# Shaping a minibinder against Hfq

The target is Hfq, a bacterial RNA-binding protein, here from Burkholderiaceae. Its site consists of strands and adjoining loops, with exposed backbone beside hydrophobic side chains.

Target sequence: MNEPAEDIQSTFLRVLVDEQTPVWVFLVNGIKLSGVVTLFDRYAISLRSTSGSQTIFKSAVSTVMTQHAFSAKPAGAERAPHTERRPRVYRQ

Starting binder, a helical design of 83 residues: SSEAARRARFEERVEGYREHKEVIMALADEDPDLAEHIYRTHRRGAEPVVRELRALGFDDLADRVEAIMDELERYIEAKLAAQ

Predicted complex (target, then binder):
Amino acid sequence: MNEPAEDIQSTFLRVLVDEQTPVWVFLVNGIKLSGVVTLFDRYAISLRSTSGSQTIFKSAVSTVMTQHAFSAKPAGAERAPHTERRPRVYRQ
Amino acid sequence: SSEAARRARFEERVEGYREHKEVIMALADEDPDLAEHIYRTHRRGAEPVVRELRALGFDDLADRVEAIMDELERYIEAKLAAQ
Repeated sequence: MNEPAEDIQSTFLRVLVDEQTPVWVFLVNGIKLSGVVTLFDRYAISLRSTSGSQTIFKSAVSTVMTQHAFSAKPAGAERAPHTERRPRVYRQ
Repeated sequence: SSEAARRARFEERVEGYREHKEVIMALADEDPDLAEHIYRTHRRGAEPVVRELRALGFDDLADRVEAIMDELERYIEAKLAAQ
């Protein structure tokens, strides 16, 4: 029983990294970032944009979504079915 | 100028809240229980931002963030009631 909720989230993030899919990252403090997820681990993601790369702790993240999801399908943070446990933005 | 720059950065963050509202509302069409969970976390995360805006005298921006969150709440509650 090794981190099944993070495995589901890792699968989503792995696809984003592998496909280099442009994403929006909405932070809990109202900041919206745009870029490509290049790396991630249990606690953070690395986002590359035209202005450079930055590391974002998952506790600051509210939603990660693909930039094209709005026109194809409203998916919010991911395309997984329901029952997936997401990283809590208030984990500190 | 530093006051104007600070206000401009907050204006961008308020726009971020507005754009995220549209995302959460779209999610609520498909999965209102998940949207409610995201909304609750997001509204709690916005509370210190609203307090800071009011402390700086940017009450109009604080009102906009609160209005965004109120609209989200109403939308999600309507979706929950419809399922």

All structures and changes in binding described here are computed predictions, unchecked by experiment.

At the start, binder Arg13 and Tyr17 hydrogen-bond to the backbone around Hfq Asn29. Further along helix 1, Glu19, His20 and Val23 cover Hfq Phe26, Lys32, Thr63 and Met65. On helix 2, His42 meets Hfq Val28 and Ser62, and Val49 meets Hfq Asn29.

Every swap is in the binder. Each mutant is made from, and compared with, the best design so far, called the template.

## The rim of the interface

Q: In A26K/L34G/T41L, Leu34 of helix 2 grazes Hfq Arg86 beforehand, while Ala26 and Thr41 have no steady contact. Is a colleague right to expect poorer binding?

A: Yes, predicted binding is far poorer, with no reliable pose. Glycine may destabilize helix 2, but the contacts do not settle the cause.

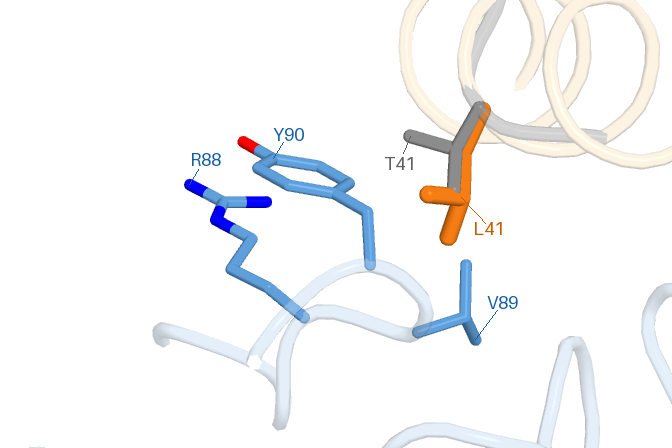
T41L is overlaid on the earlier pose near Hfq Arg88, Val89 and Tyr90, with the old side chain gray, the new orange and target residues blue. These views use one predicted model apiece and draw its polar contacts as dashes; only those that persist from model to model count as bonds in the text.

Q: E12D/E22Q/D31L alters Glu12 and Glu22 of helix 1, which brush Hfq Gly30 and Phe70 respectively, and the unengaged loop residue Asp31. Gain, loss or neutral?

A: A predicted loss. The binder shifts and Gln22 leaves Hfq Phe70, though so faint a contact explains little.

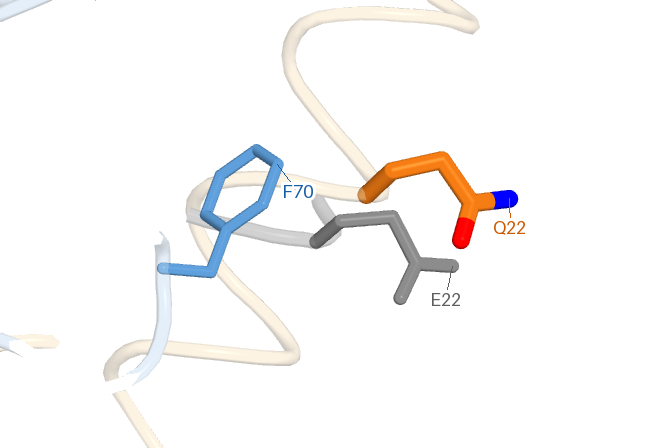
E22Q is shown with Hfq Phe70.

Q: I24L/A26E/E30V replaces helix 1 residues that have no lasting contact with Hfq. Is binding stronger or weaker?

A: Stronger in the model, and this mutant becomes the template. The new residues make no steady contact either, and binder His20 stops resting on Hfq Thr63, so the contacts leave the gain unexplained.

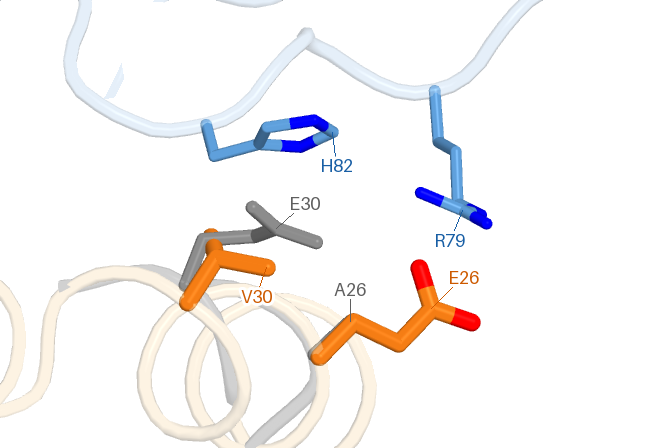
A26E and E30V appear near Hfq Arg79 and His82, with the old binder overlaid on the new pose.

## The backbone around Hfq Asn29

Q: G16L/Y17N/E26K changes Gly16, which skims Hfq Phe26 and Gly30, the unengaged Glu26, and Tyr17, which hydrogen-bonds to the backbone of Hfq Val28, Asn29 and Gly30. Does it bind better or worse?

A: Far worse by prediction, with no dependable pose. Asparagine may be too short to reach that backbone, and leucine may crowd it.

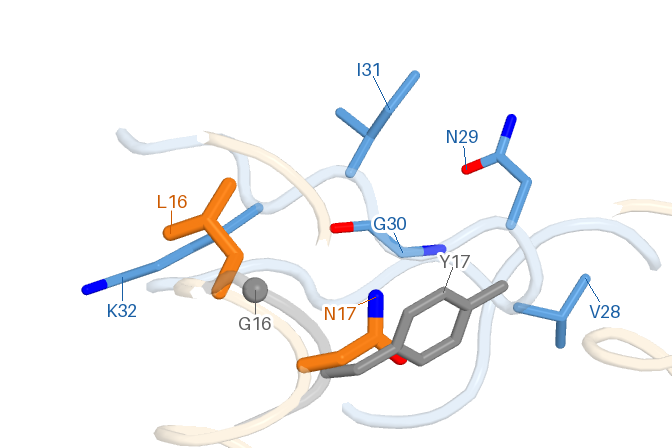
Y17N and G16L are overlaid on the earlier pose beside Hfq Val28 through Lys32.

Q: Y17F/L27V/H37Y removes the hydroxyl from that tyrosine and replaces Leu27 and His37, both without steady partners. Should it keep, gain or lose binding?

A: It is expected to lose heavily. Phe17 still lies against Hfq Asn29 and Gly30 but makes no hydrogen bonds. Binder Tyr37 meets Hfq Arg91, while binder His42 releases Hfq Val28 and Ser62. The lost hydrogen bonds are a plausible cause.

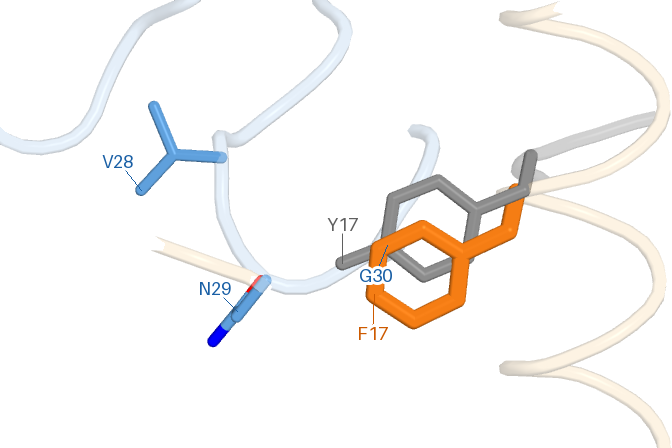
Y17F is shown with Hfq Val28, Asn29 and Gly30.

Q: Y17Q/V30W/D31V replaces the backbone-bonding Tyr17 and the unengaged Val30 and Asp31. Does it bind more poorly, as a colleague suspects?

A: Yes, far more poorly in the model, which cannot place it reliably. Glutamine can hydrogen-bond, but probably lacks the ring's reach and flat packing surface.

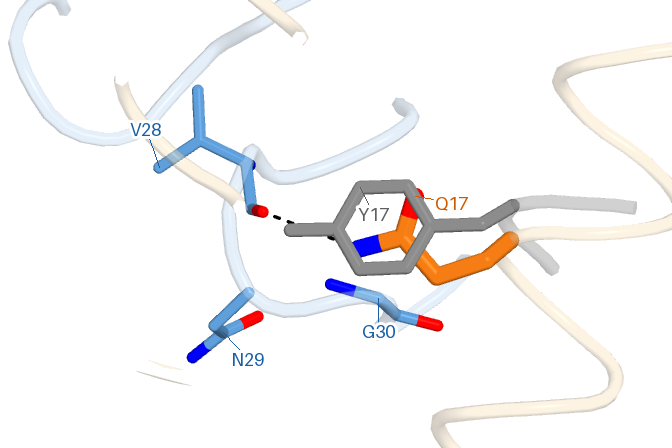
Y17Q is shown with Hfq Val28, Asn29 and Gly30.

## The strand face around Hfq Phe26 and Ser62

Q: K21A/I38D/H42A changes the unengaged Lys21 and two helix 2 residues. Ile38 grazes Hfq Ser62 and Thr63, and His42 rests on Hfq Val28 and hydrogen-bonds to Hfq Ser62. Gain, loss or neutral?

A: A predicted gain, making this the template. Asp38 has no steady contact, and Ala42 only brushes Hfq Ser62. As the binder shifts, His20 loses a hydrogen bond to that serine but settles on Hfq Thr63, while binder Val23 and Leu27 reach Hfq Trp24 and Phe70 respectively. Less bulk on helix 2 may let helix 1 seat better.

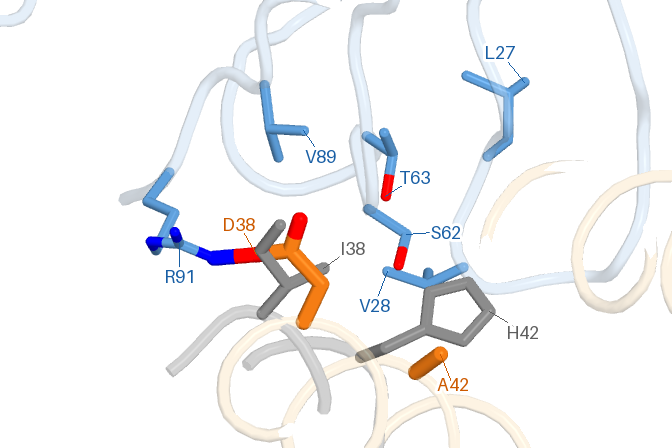
I38D and H42A are shown with Hfq Val28, Ser62, Thr63 and nearby residues.

Q: E19D/V23G/L27S shortens three helix 1 side chains. Glu19 forms a salt bridge with Hfq Lys32, Val23 covers Hfq Trp24, Phe26 and Met65, and Leu27 touches Hfq Phe70. Stronger or weaker?

A: Stronger, as computed, and these swaps join the template. Gly23 only grazes Hfq Met65 and Ser27 has no steady partner. In the shifted pose, however, Asp19 keeps the salt bridge and adds contact with Hfq Phe26, and binder Leu24 lands on Hfq Met65. Smaller side chains may let the helix approach more closely.

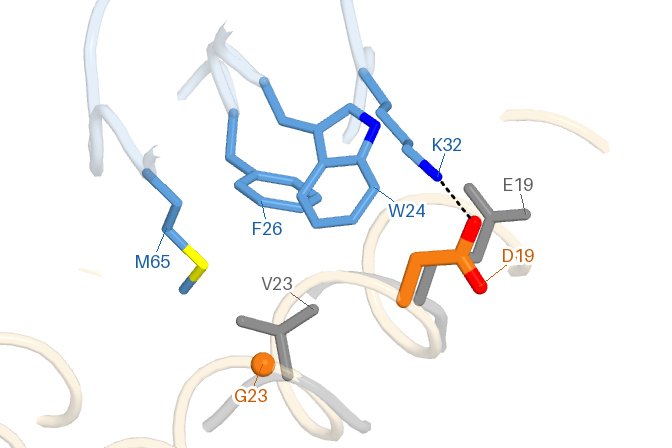
V23G and E19D are shown with Hfq Trp24, Phe26, Lys32 and Met65.

## The Asn29 turn and the tail of Hfq

Q: Y17F/M25V/D31E changes Tyr17, still bonded to the Hfq backbone, and the unengaged Met25 and Asp31. Is binding left better or worse?

A: Worse, by prediction. The pose moves, binder Glu31 forms a salt bridge with Hfq Arg85, and binder Thr41 meets Hfq Ser62. These additions apparently cannot offset the hydrogen bonds that Phe17 lacks.

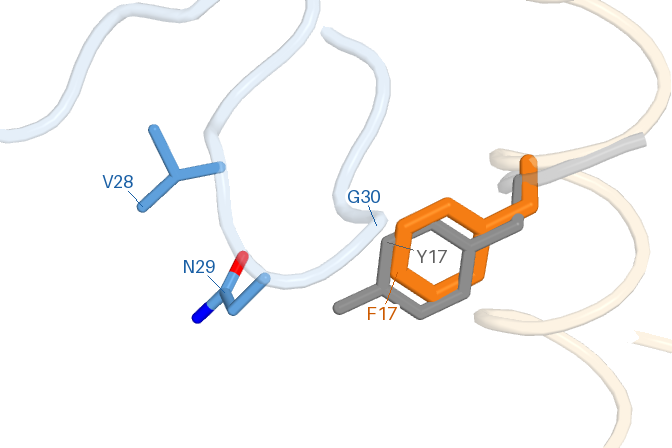
Y17F appears beside Hfq Val28, Asn29 and Gly30.

Q: Y17F/H37Y/M69I alters the same tyrosine, His37, which now hydrogen-bonds to Hfq Gln92, and the unengaged Met69 of helix 3. Would you expect binding to be kept, gained or lost?

A: A loss is expected. The binder shifts, bringing Thr41 against Hfq Ser62, and Tyr37 finds no steady partner. Phe17 again packs without hydrogen-bonding, a likely contributor.

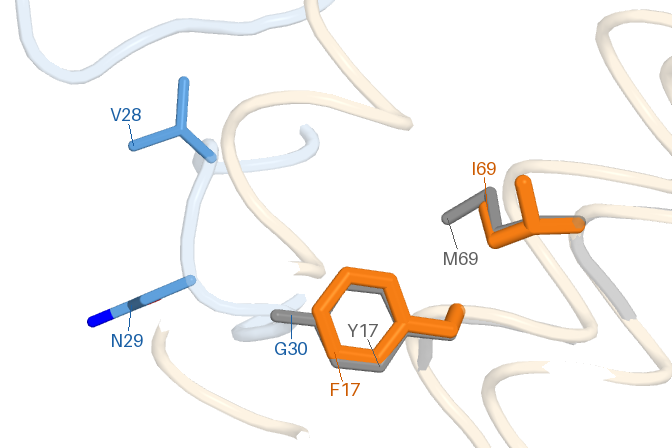
Y17F and M69I are shown with Hfq Val28, Asn29 and Gly30, with the old binder overlaid on the new pose.

Q: H37Y/A55S/E73G replaces the histidine bonded to Hfq Gln92, plus the unengaged Ala55 and Glu73 on helices 2 and 3. A colleague expects poorer binding; do you agree?

A: No, predicted binding is comparable, and the template stays. Tyr37 leans on Hfq Arg88 instead. The bond to Hfq Gln92 thus seems dispensable, which points toward Y17F or M69I in the previous mutant.

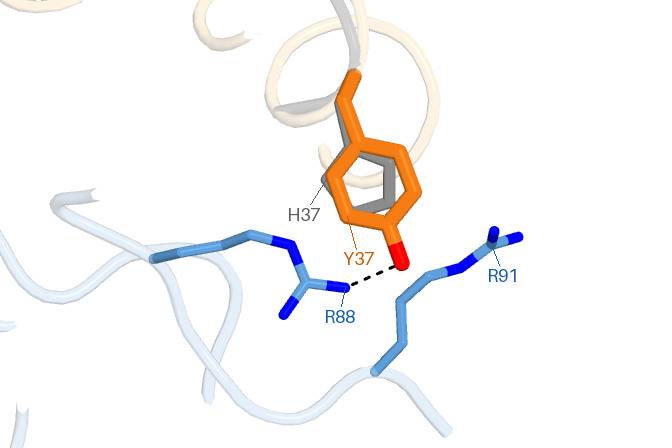
H37Y appears near Hfq Arg88 and Arg91, with the old binder overlaid on the new pose.

## Along the binding face of helix 1

Q: R13Y/E26K/D31S changes Arg13, which bonds to the Hfq Asn29 backbone and lies over Hfq Gly30 and Ile31. It also replaces Glu26, now paired with Hfq Arg85, and the unengaged Asp31. Gain, loss or neutral?

A: A large predicted loss, with no trustworthy pose. Tyrosine may miss arginine's backbone bond, and Lys26 may repel Hfq Arg85.

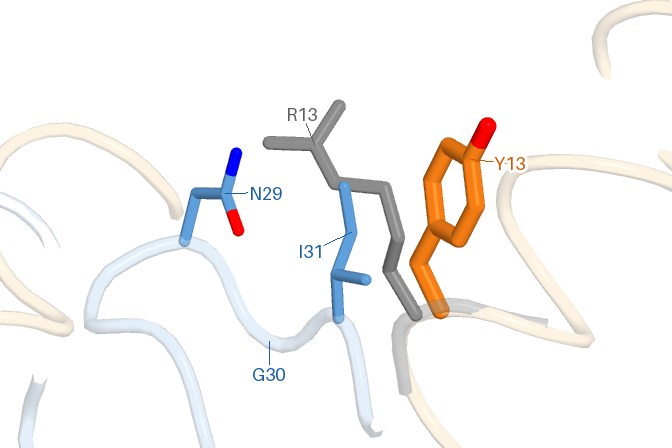
R13Y is overlaid on the earlier pose beside Hfq Asn29, Gly30 and Ile31.

Q: Y17F/G23Y/L24F alters the backbone-bonding Tyr17, plus Gly23 and Leu24, which respectively graze and press on Hfq Met65. Stronger or weaker?

A: Far weaker in the model, which finds no convincing placement. Two added rings may crowd the strand face, compounding the missing hydroxyl.

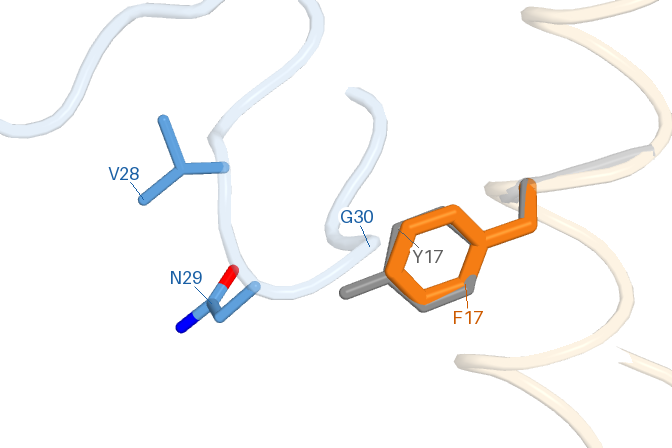
Y17F is overlaid on the earlier pose beside Hfq Val28, Asn29 and Gly30.

Q: Y17H/A46E/Y75R replaces Tyr17 at the Hfq turn, Ala46 of helix 2, which brushes Hfq Val28, and the unengaged Tyr75. Better or worse?

A: Far worse, as computed, with no reliable pose. Histidine probably falls short of the backbone, and Glu46 may force a charge against the hydrophobic valine.

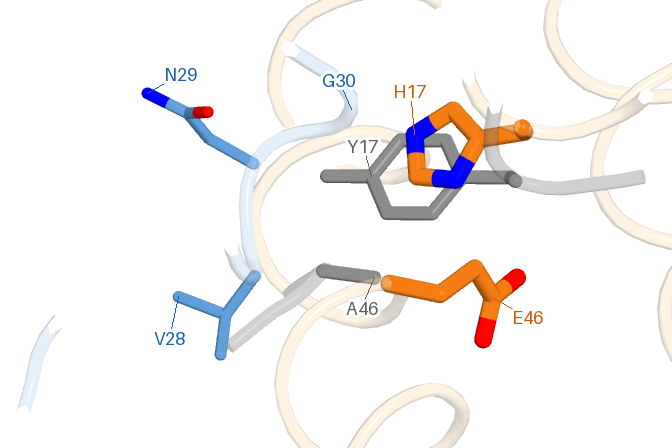
Y17H and A46E are shown with Hfq Val28, Asn29 and Gly30.

Q: D19Y/D29Q/A42Y changes Asp19, the partner of Hfq Phe26 and Lys32, the unengaged Asp29, and Ala42, which skims Hfq Ser62. Is it likely to keep, gain or lose binding?

A: It is predicted to lose a great deal, and its pose is uncertain. Tyr19 cannot form the salt bridge, and both tyrosines may be too bulky here.

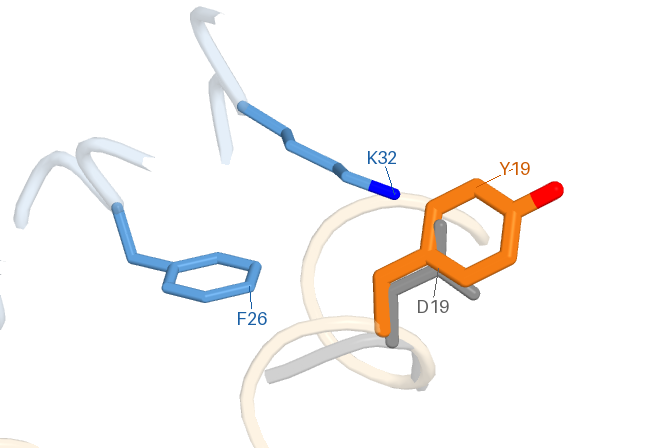
D19Y is overlaid on the earlier pose beside Hfq Phe26 and Lys32.

Q: R13L/G16K/H37Q replaces Arg13 and His37, bonded to Hfq Asn29 and Gln92 respectively, and Gly16, which grazes Hfq Phe26, Gly30 and Lys32. Is a colleague right that binding suffers?

A: Yes, modelled binding drops sharply, with no dependable pose. Leucine's side chain cannot hydrogen-bond, and Lys16 may add unwelcome bulk and charge beside Hfq Lys32.

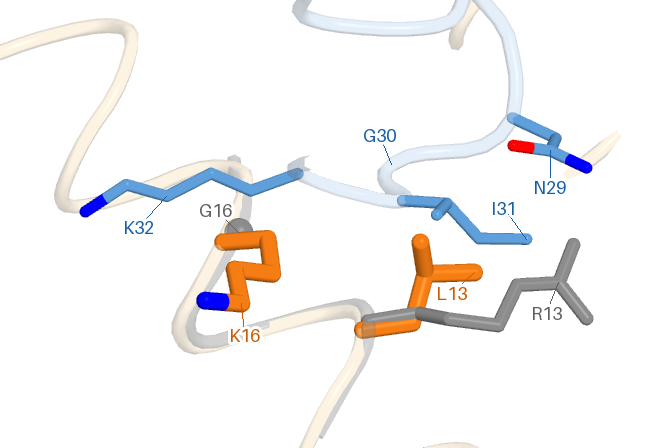
R13L and G16K are overlaid on the earlier pose beside Hfq Asn29 through Lys32.

Q: Y17F/H20E/E26A changes Tyr17 at the Hfq turn, His20, which rests on Hfq Phe26 and bonds to Hfq Thr63, and Glu26, paired with Hfq Arg85. Gain, loss or neutral?

A: A large computed loss, with no reliable placement. The hydroxyl, the histidine ring and the salt-bridging charge disappear together, so any of them could matter.

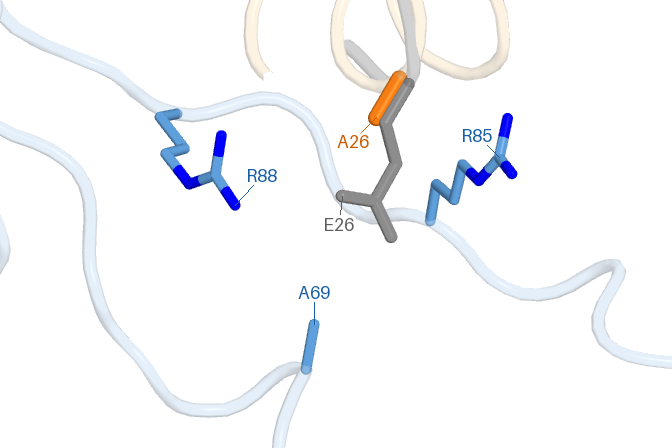
E26A is overlaid on the earlier pose near Hfq Ala69, Arg85 and Arg88.

## The whole interface

The best design combines I24L/A26E/E30V, K21A/I38D/H42A and E19D/V23G/L27S. It is predicted to bind far better than the start, through a confidently modelled interface.

Final sequence: SSEAARRARFEERVEGYRDHAEGLMESADVDPDLAEHDYRTARRGAEPVVRELRALGFDDLADRVEAIMDELERYIEAKLAAQ

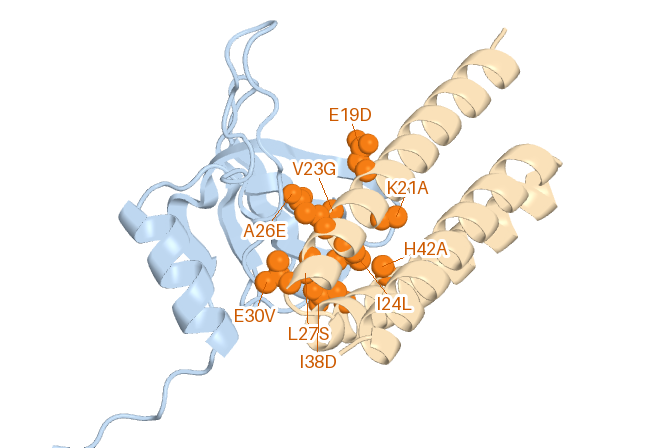
The final complex shows Hfq in pale blue and the binder in pale orange, with side chains that differ from the start as orange spheres.

The predictions favor a binder that grips mainly through helix 1, although no swap is tested alone. The best-supported preference is tyrosine at position 17, with its ring and hydroxyl against the backbone around Hfq Asn29. Binder Arg13 adds a long hydrogen-bond donor there. On the strands, the models favor a short acid at 19 for Hfq Lys32, histidine at 20 for Hfq Phe26 and Thr63, and leucine at 24 for Hfq Met65. An acid at 26 suits Hfq Arg85. On helix 2, Val49 rests against Hfq Asn29, while His37 appears replaceable.

The predictions also favor small residues at binder positions 16, 23 and 42. They argue against bulk there, against lysine at 26, and against giving up the backbone hydrogen bonds for extra contacts at the rim.